# Tuning a minibinder against a bacterial transposase

The target is a transposase sequence from Gammaproteobacteria: MSGKGRLAITGYSHYILQLGHNDEPIFRDNRDYLHYLAALHALKQRYRIQVQGWCMLENEVHLLLCPEEAPDRLGDFIKNLAGRHTRAFNARHGHRGTLWQGRYCCSVVEPGQPRLECLRYIELLAVLHGHVTSARLYRWSSYKARMGKTGSDQLDPDLDYLALAEDEAQRRAHYREFMAMGCDTRQRTFMDTTVRRSQLIGGPGFAFEVQRLTGKLIINRGPGRPRKTPKK

The starting binder is an 86-residue miniprotein: MSFKSPSELFKKIRNLLGSGKSNKEKVKEGFKIIKEFLKSPDFKEHFRAFKKGKLSKKERRRFRVFPPQLPHVIKVLFRLFKRVKR

Backbone model:
Amino acid sequence: MSGKGRLAITGYSHYILQLGHNDEPIFRDNRDYLHYLAALHALKQRYRIQVQGWCMLENEVHLLLCPEEAPDRLGDFIKNLAGRHTRAFNARHGHRGTLWQGRYCCSVVEPGQPRLECLRYIELLAVLHGHVTSARLYRWSSYKARMGKTGSDQLDPDLDYLALAEDEAQRRAHYREFMAMGCDTRQRTFMDTTVRRSQLIGGPGFAFEVQRLTGKLIINRGPGRPRKTPKK
Amino acid sequence: MSFKSPSELFKKIRNLLGSGKSNKEKVKEGFKIIKEFLKSPDFKEHFRAFKKGKLSKKERRRFRVFPPQLPHVIKVLFRLFKRVKR
Repeated sequence: MSGKGRLAITGYSHYILQLGHNDEPIFRDNRDYLHYLAALHALKQRYRIQVQGWCMLENEVHLLLCPEEAPDRLGDFIKNLAGRHTRAFNARHGHRGTLWQGRYCCSVVEPGQPRLECLRYIELLAVLHGHVTSARLYRWSSYKARMGKTGSDQLDPDLDYLALAEDEAQRRAHYREFMAMGCDTRQRTFMDTTVRRSQLIGGPGFAFEVQRLTGKLIINRGPGRPRKTPKK
Repeated sequence: MSFKSPSELFKKIRNLLGSGKSNKEKVKEGFKIIKEFLKSPDFKEHFRAFKKGKLSKKERRRFRVFPPQLPHVIKVLFRLFKRVKR
């Protein structure tokens, strides 16, 4: 991308994607996942990062993160987290060398419906990849935490989720309905393409706004321009 | 109520929305929090820098959160207000 600096803005959600080197596993067993999750939640306080959603696949990590104080803390957080995981993985498995494929991908996300759609996409990834039939069955995503199961006190819900309803039981019910709508092929392709290119997730108005804030040129390129996001 | 940084606005609103309070209480308290933020020295400095149309490196480091996120917070509270009126 032109202007090689990471586009990061304090207080906004960012979709982070980090891939295994040559599509190789970055998690070989349950203990690898547990170590990564523990590091994710231990480091977020130090770096002042809200962890708003996650999904860990065998060879990919997907995160929705919000830096509270400084945008450069986001990059430092991701680097420290990846380094801790690499050291633990190498020690446990006798692995040497590169675990991660290059730099992480980072897409700033428009608040509102686009942010909710990012959360849904992330928490549906294991279903979309055919690993499970329902999001509630996948251990390594934030959906279980969002529904009040393991890790619920470690999830930092965003304002859009919190505004779904007055109390948590109702918010969970509304979010379950939203998840049940699924993610069709067009939505999946758009999200995957946009994130892998570190392109902004949002409309042209949001892109213009971010350009004004950062002074950086925002270029969204993909296979074709997607239609307006359906109201849900 | 005082603010040490713009990030405190979002933290206060997030904690309020996640509380057990009614939507009526959340709307009332939410706009009170916004009113206090708008009076803060940090907001005044941020707004002045933003009106210049171009932020220096120092200003970008200091004023990283406002103003796009304030309109979104207001929009969220108005959404809850409409639900209270129904």

In the starting model, the binder's helix 4 runs past the target's T10–Y12 loop, P111 and D160, and also reaches a target helix bearing E209 and L213. Binder helix 1 meets target L159 and L162, while helix 2 sits against target E166. Every structure and binding outcome here is a computed prediction, with no experiment behind it.

Each step applies a few swaps to the incumbent, meaning the best design so far, and is judged against it. Swaps always name binder residues.

Step 1. The swaps are F3Q/R64L. F3 lies in a loop with no stable target contact, while R64, on helix 4, hydrogen-bonds to target T10 and the E69 backbone and rests against T10 and P71. According to the prediction, the pair makes the binder better at holding the target, and it becomes the incumbent. Q3 still makes no lasting contact, but L64 settles against target L213. A leucine pairing may be worth more here than the arginine's hydrogen bonds, though the two swaps are not tested apart.

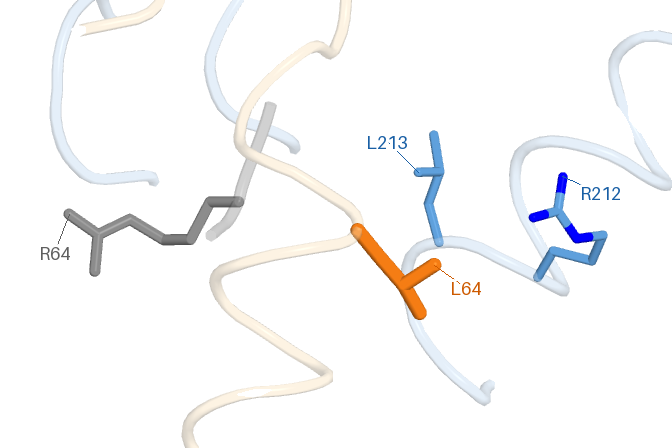
R64L near target R212 and L213, with the old binder laid onto the new pose; old side chains are gray, new ones orange and target residues blue. These views use one predicted model apiece and draw its polar contacts as dashes; the text goes by what most predictions agree on, which may be fewer bonds.

Step 2. Next comes L17W/Q69T. On helix 1, L17 nestles against target L159 and L162 and makes a backbone hydrogen bond to R171, while Q69 on helix 4 bonds to the target's G11 backbone. With these swaps, the predicted association deteriorates sharply. The model cannot place the variant reliably. Tryptophan may be too bulky for the leucine patch, or threonine too short to reach G11.

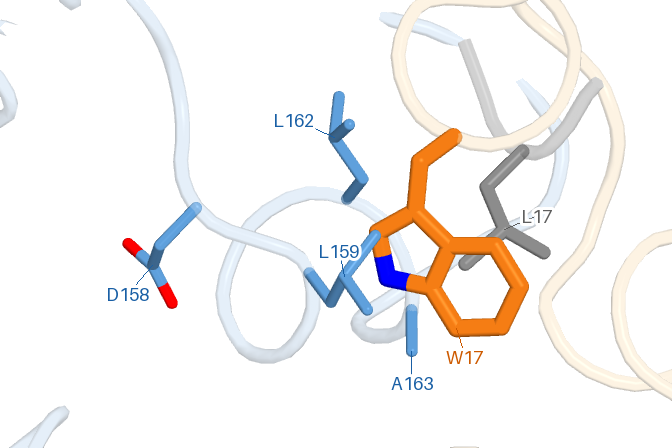
L17W near target L159 and L162, with the variant laid onto the earlier design's pose.

Step 3. V65T/H72L alters helix 4, where V65 rests on target T10, and H72 lies against target P111 and hydrogen-bonds to D160. Here's what the pair does in the model: it keeps affinity about the same, and the incumbent stays. T65 only grazes target R212 and L213. L72 gives up the hydrogen bond but touches target G11, Y12 and P111. Elsewhere, binder P68 meets target I9 and binder K75 forms a salt bridge with target E209, so the gains may offset the losses.

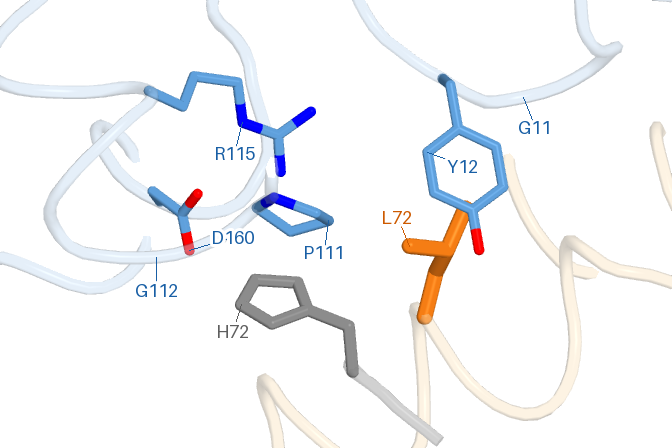
H72L among target G11, Y12, P111 and D160.

Step 4. I13A/R61A trims two side chains. I13, on helix 1, brushes target L159, and R61, on helix 4, brushes target P71. The binder's predicted grip is greatly loosened, and no dependable pose emerges. Such light contacts do not explain so large a loss, although I13 might also support the binder's own fold.

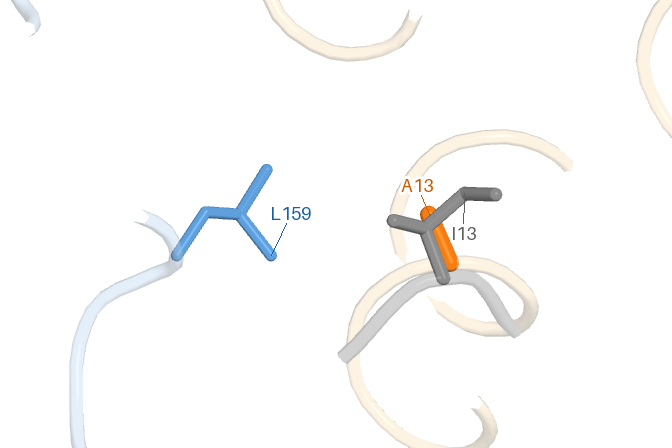
I13A beside target L159.

Step 5. In S22F/N23Y/H72I, the loop residue S22 skims target E166, and N23 on helix 2 lies against E166 with a backbone hydrogen bond. H72 holds target P111 and D160. Introducing these swaps greatly decreases predicted affinity and leaves the pose uncertain. Isoleucine cannot bond to D160, but neither could leucine in step 3, so its branched shape or the new aromatic rings near E166 may be the trouble.

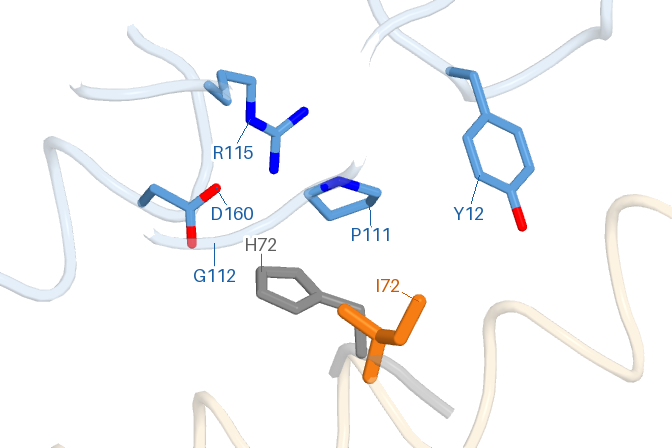
H72I near target P111, R115 and D160.

Step 6. The swaps are K11R/N23M/R79Y. K11, on helix 1, forms a salt bridge with target E68 but sits near the like-charged R48. N23 holds target E166, and R79 on helix 4 just reaches target D160. According to the prediction, the binder becomes worse at holding the target. R11 keeps the salt bridge and Y79 grazes target A163. M23 touches target A165 and E166 without the backbone hydrogen bond, a loss that plausibly contributes.

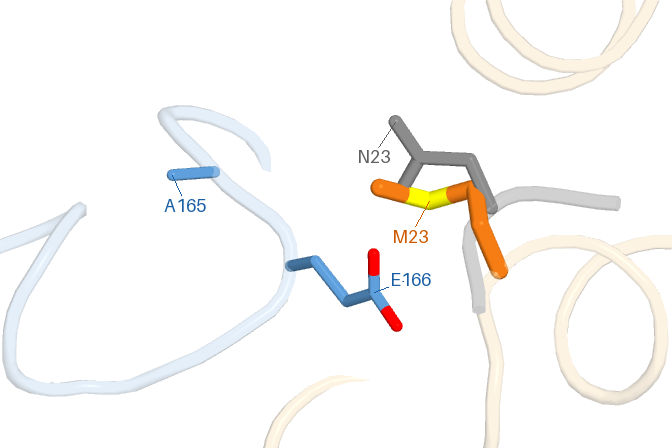
N23M beside target A165 and E166.

Step 7. P68S/Q69R/V76I falls entirely on helix 4. P68 leans on target Y12, Q69 bonds to the target's G11 backbone, and V76 lightly touches target D160 and A163. With this trio, the modelled association improves, giving a new incumbent. S68 hydrogen-bonds to target Y12 and meets E209 and L213, R69 keeps the G11 bond and adds contact with Y12, and I76 reaches target L159 and A163. Binder R61 also settles onto target L213 and T214, though binder F10 leaves target L159. Removing a proline may ease the helix while the longer side chains fill gaps, but the credit belongs to the set.

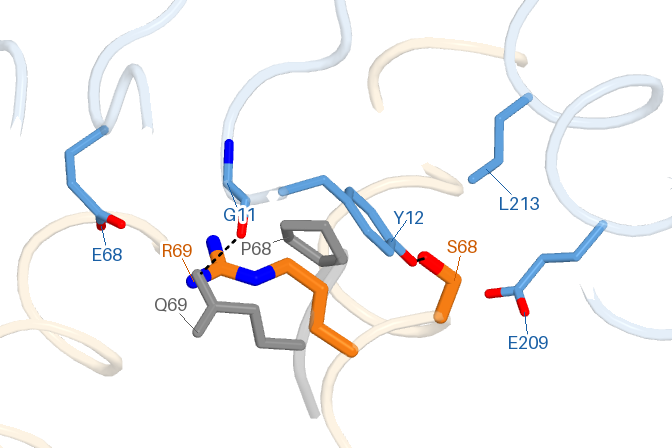
P68S and Q69R near target G11, Y12, E209 and L213, with the old binder laid onto the new pose.

Step 8. S7N/K21Q/V65F changes three residues at the fringe of the interface. S7 brushes target E68 and E69, K21 brushes target E166, and V65 skims target I9, T10, Y12 and L213. Here's what the swaps do: they lower predicted affinity. N7 gains a hydrogen bond to the target's E68 backbone, Q21 stays marginal, and F65 presses against target I9 and Y12. However, binder R61 loses target L213 and T214, so the large ring may be nudging this part of helix 4 away.

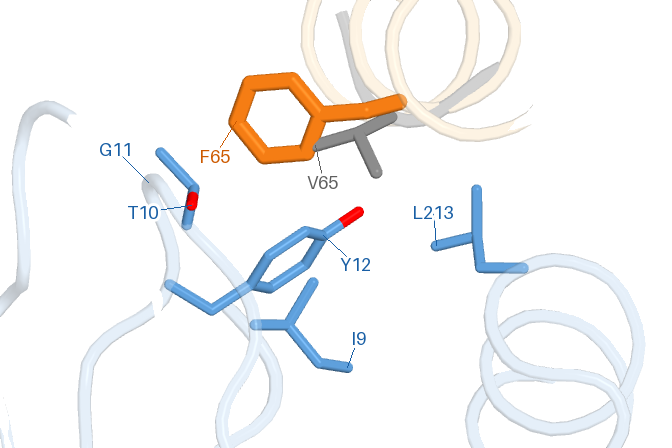
V65F among target I9, T10, Y12 and L213.

Step 9. R61Y/H72L replaces the arginine lying along target L213 and T214 and the histidine that holds target P111 and D160. The computed grip is much loosened, with no trustworthy pose. H72L was tolerated in step 3, which casts suspicion on the stiff tyrosine at 61. That test had a different partner swap and an earlier incumbent, though, so the inference is tentative.

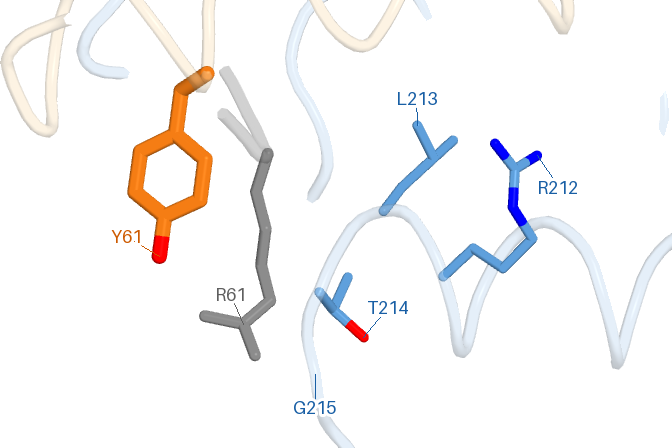
R61Y near target L213, T214 and G215, with the variant laid onto the earlier design's pose.

Step 10. G18L/H72W/L80Y enlarges three residues. G18, on helix 1, sits at the edge of target L162 and R171, H72 bonds to target D160 beside P111, and L80 on helix 4 grazes target A163. Introducing them decreases predicted affinity steeply, and the model finds no convincing placement. Crowding is a reasonable guess, but it could arise at any of the three sites.

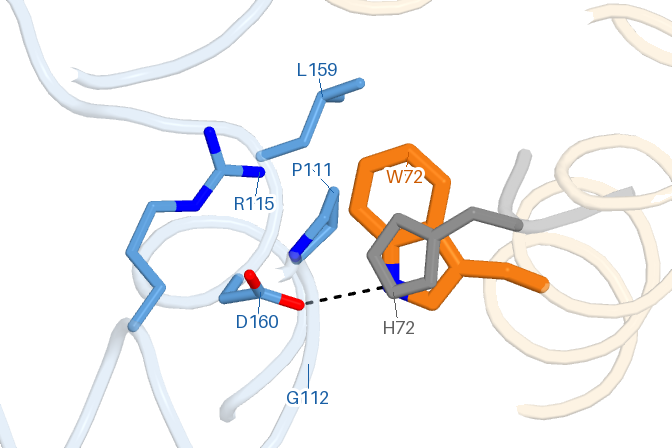
H72W near target P111, R115, L159 and D160.

Step 11. In F10N/H72Y/V73L, F10 on helix 1 has no stable target contact, H72 holds target P111 and D160, and its neighbor V73 brushes target L159. According to the prediction, this binder is far worse at holding the target. Y72 looks well connected, touching target P111 and L159 and hydrogen-bonding to R115 and D160, while N10 and L73 make only faint contacts. Binder R83 gains a bond to the target's L164 backbone. Yet binder L17 loses target L159, S68 loses its bond to target Y12, and R69 no longer rests on target G11. The tyrosine may win local contacts by displacing others, or losing F10 may unsettle the fold.

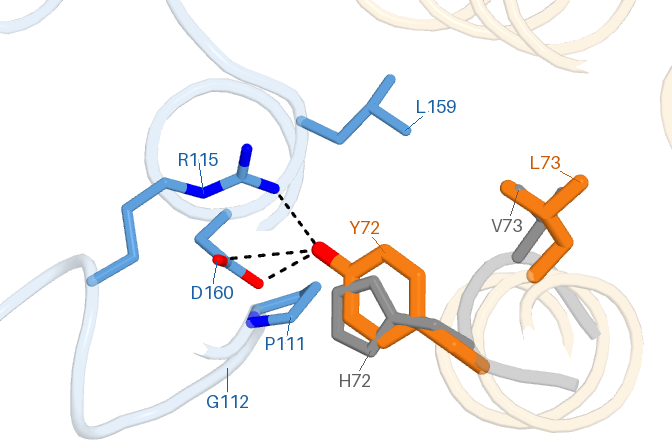
H72Y and V73L near target P111, R115, L159 and D160.

Step 12. K21R/K26Y replaces two lysines. K21 skims target E166 from a loop, while K26 on helix 2 hydrogen-bonds to the E166 backbone, close to the target's positively charged R171. With these swaps, the predicted association deteriorates badly and the pose becomes unreliable. K21R is chemically mild, so the likelier cause is losing K26's bond, which may outweigh any relief from charge repulsion.

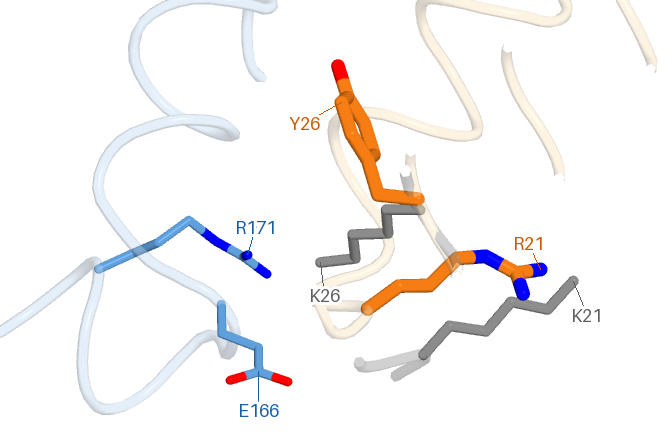
K26Y and K21R near target E166 and R171, with the variant laid onto the earlier design's pose.

Step 13. The swaps are R14I/I76V. R14, on helix 1, lies against target L159, and I76 covers target L159 and A163. Here's what they do in the model: they lower affinity. I14 keeps its L159 contact, but V76 only skims target D160 and A163. Binder R83 gains a bond to the target's L164 backbone, while R61 loses target L213 and T214 and S68 loses its bond to target Y12. Several gains from step 7 thus vanish, suggesting that isoleucine at 76 helps seat the whole helix.

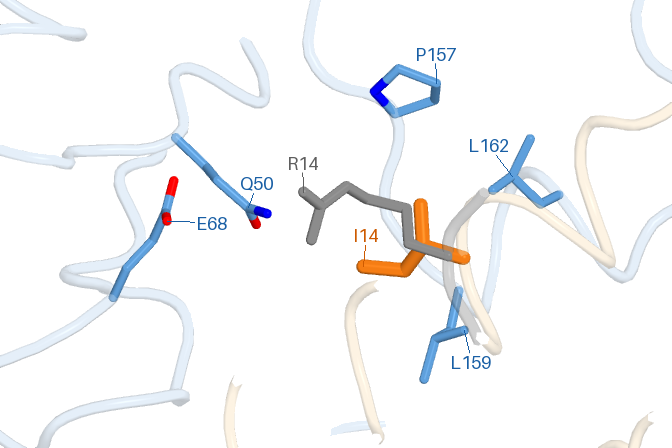
R14I near target Q50, E68, L159 and L162.

Step 14. S68M/I76M puts two methionines on helix 4. S68 bonds to target Y12 and touches E209 and L213, while I76 covers target L159 and A163. The binder's predicted grip is loosened. M76 keeps both partners and M68 touches target Y12 and E209, but the hydrogen bond is gone. Binder L64 closes onto target L213 as R61 loses target T214. The serine's small size and hydroxyl group probably suit this spot better.

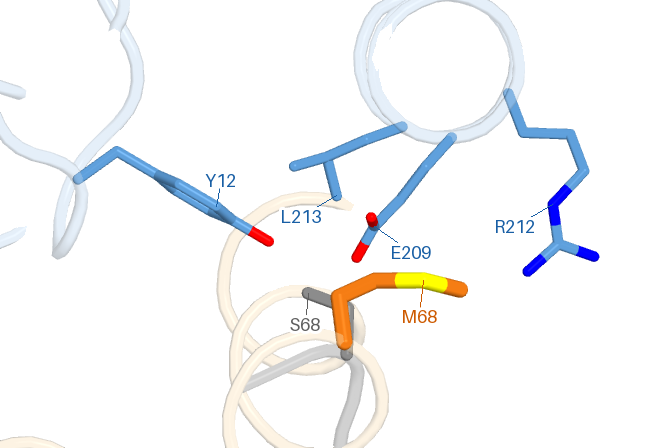
S68M among target Y12, E209 and L213.

Step 15. In I13M/R61T/L64K, I13 now rests on target L159, R61 lies along target L213 and T214, and L64 grazes target R212 and L213. Introducing the trio decreases computed affinity. M13 and K64 make only glancing contacts, and T61 makes no lasting one. Binder L17 also loses target L159, and S68 loses target L213. Thinner coverage of both target leucines is the likely cost.

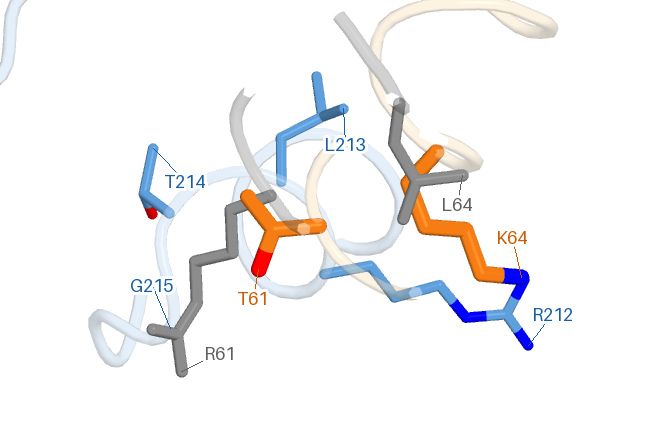
L64K and R61T near target R212, L213 and T214.

Step 16. M1K/F10D/R14K changes the binder's N-terminal region. M1 brushes target E69, F10 has no stable target contact, and R14 lies against target L159. According to the prediction, the variant is far worse at holding the target, and its placement is uncertain. The contacts say little about why. As in step 11, a polar residue replaces F10, hinting that its ring supports the binder's fold.

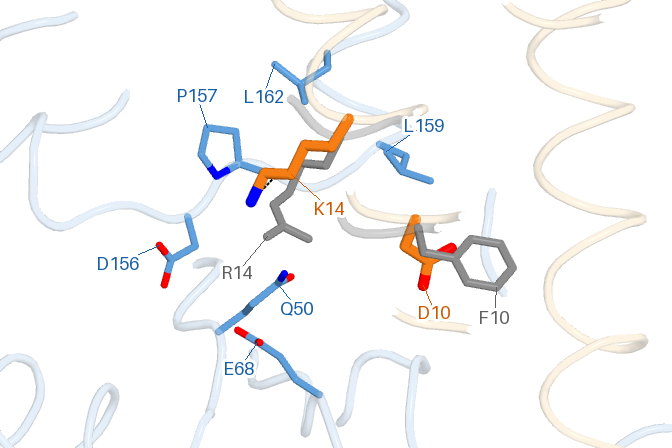
R14K and F10D near target E68, D156 and L159.

Step 17. The swaps are S7A/V27A/V65I. S7 skims target E68 and E69, V27 on helix 2 has no stable target contact, and V65 lightly touches target I9, T10, Y12 and L213. With these swaps, the predicted association improves, and the variant becomes the incumbent. The alanines add no contacts, but I65 fits against target I9. Isoleucine may bridge this gap without the bulk of phenylalanine, and the alanines may help by favoring helical structure.

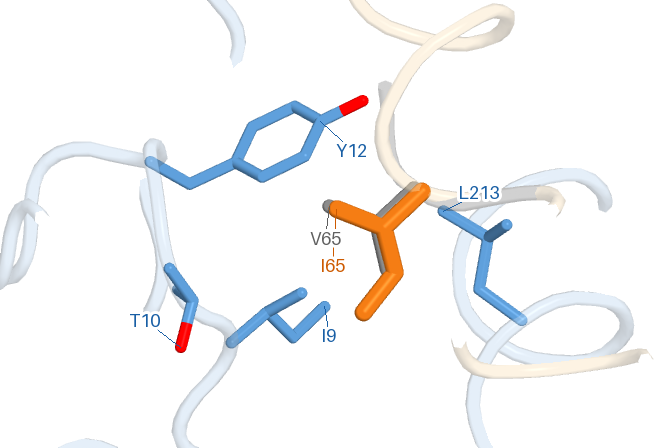
V65I among target I9, T10, Y12 and L213.

Step 18. In S22N/K26W/I76Y, S22 brushes target E166, K26 bonds to the E166 backbone, and I76 covers target L159 and A163. Here's what the swaps do: they sharply lower predicted affinity, leaving no reliable pose. As in step 12, a ring displaces K26 and presumably its hydrogen bond, and tyrosine may also overfill the space at 76.

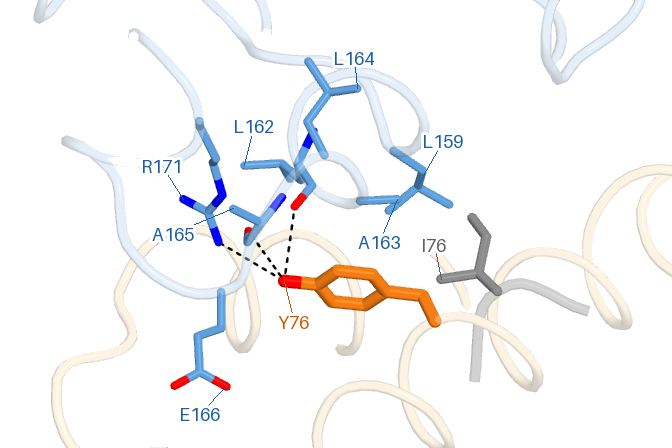
I76Y near target L159, L162 and A163.

The overall best is the design from step 17, which carries F3Q/S7A/V27A/R64L/V65I/P68S/Q69R/V76I. It has a confidently modelled interface and is predicted to bind far better than the start.

Its sequence is: MSQKSPAELFKKIRNLLGSGKSNKEKAKEGFKIIKEFLKSPDFKEHFRAFKKGKLSKKERRRFLIFPSRLPHVIKILFRLFKRVKR

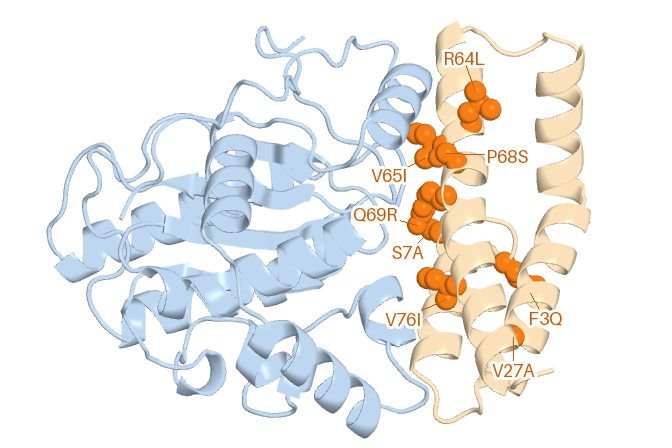
The whole final complex, with the target pale blue, the binder pale orange and side chains that differ from the start as orange spheres.

So what does this target want? The predictions favor medium-sized aliphatic side chains on its hydrophobic patches: binder I13, L17 and I76 around target L159, L162 and A163, and binder I65 against target I9. They also favor long arginines that lie along the surface, with binder R61 over target L213–G215 and binder R14 on target Q50 and L159, where it also forms a salt bridge with E68.

Polar anchors complete the predicted interface. A small serine at binder position 68 bonds to target Y12, R69 to the target's G11 backbone, and R83 to its A163 backbone. Binder N23 and K26 hold target E166. Binder H72 pairs with target D160, although leucine there was tolerated once.

The predictions disfavor new aromatic rings at this interface, shorter side chains at binder position 61 and polar replacements for binder F10. Because the swaps came in groups, each of these preferences is an inference. The recurring pattern is that a new local contact does little for predicted binding if the rest of the interface slips to make room for it.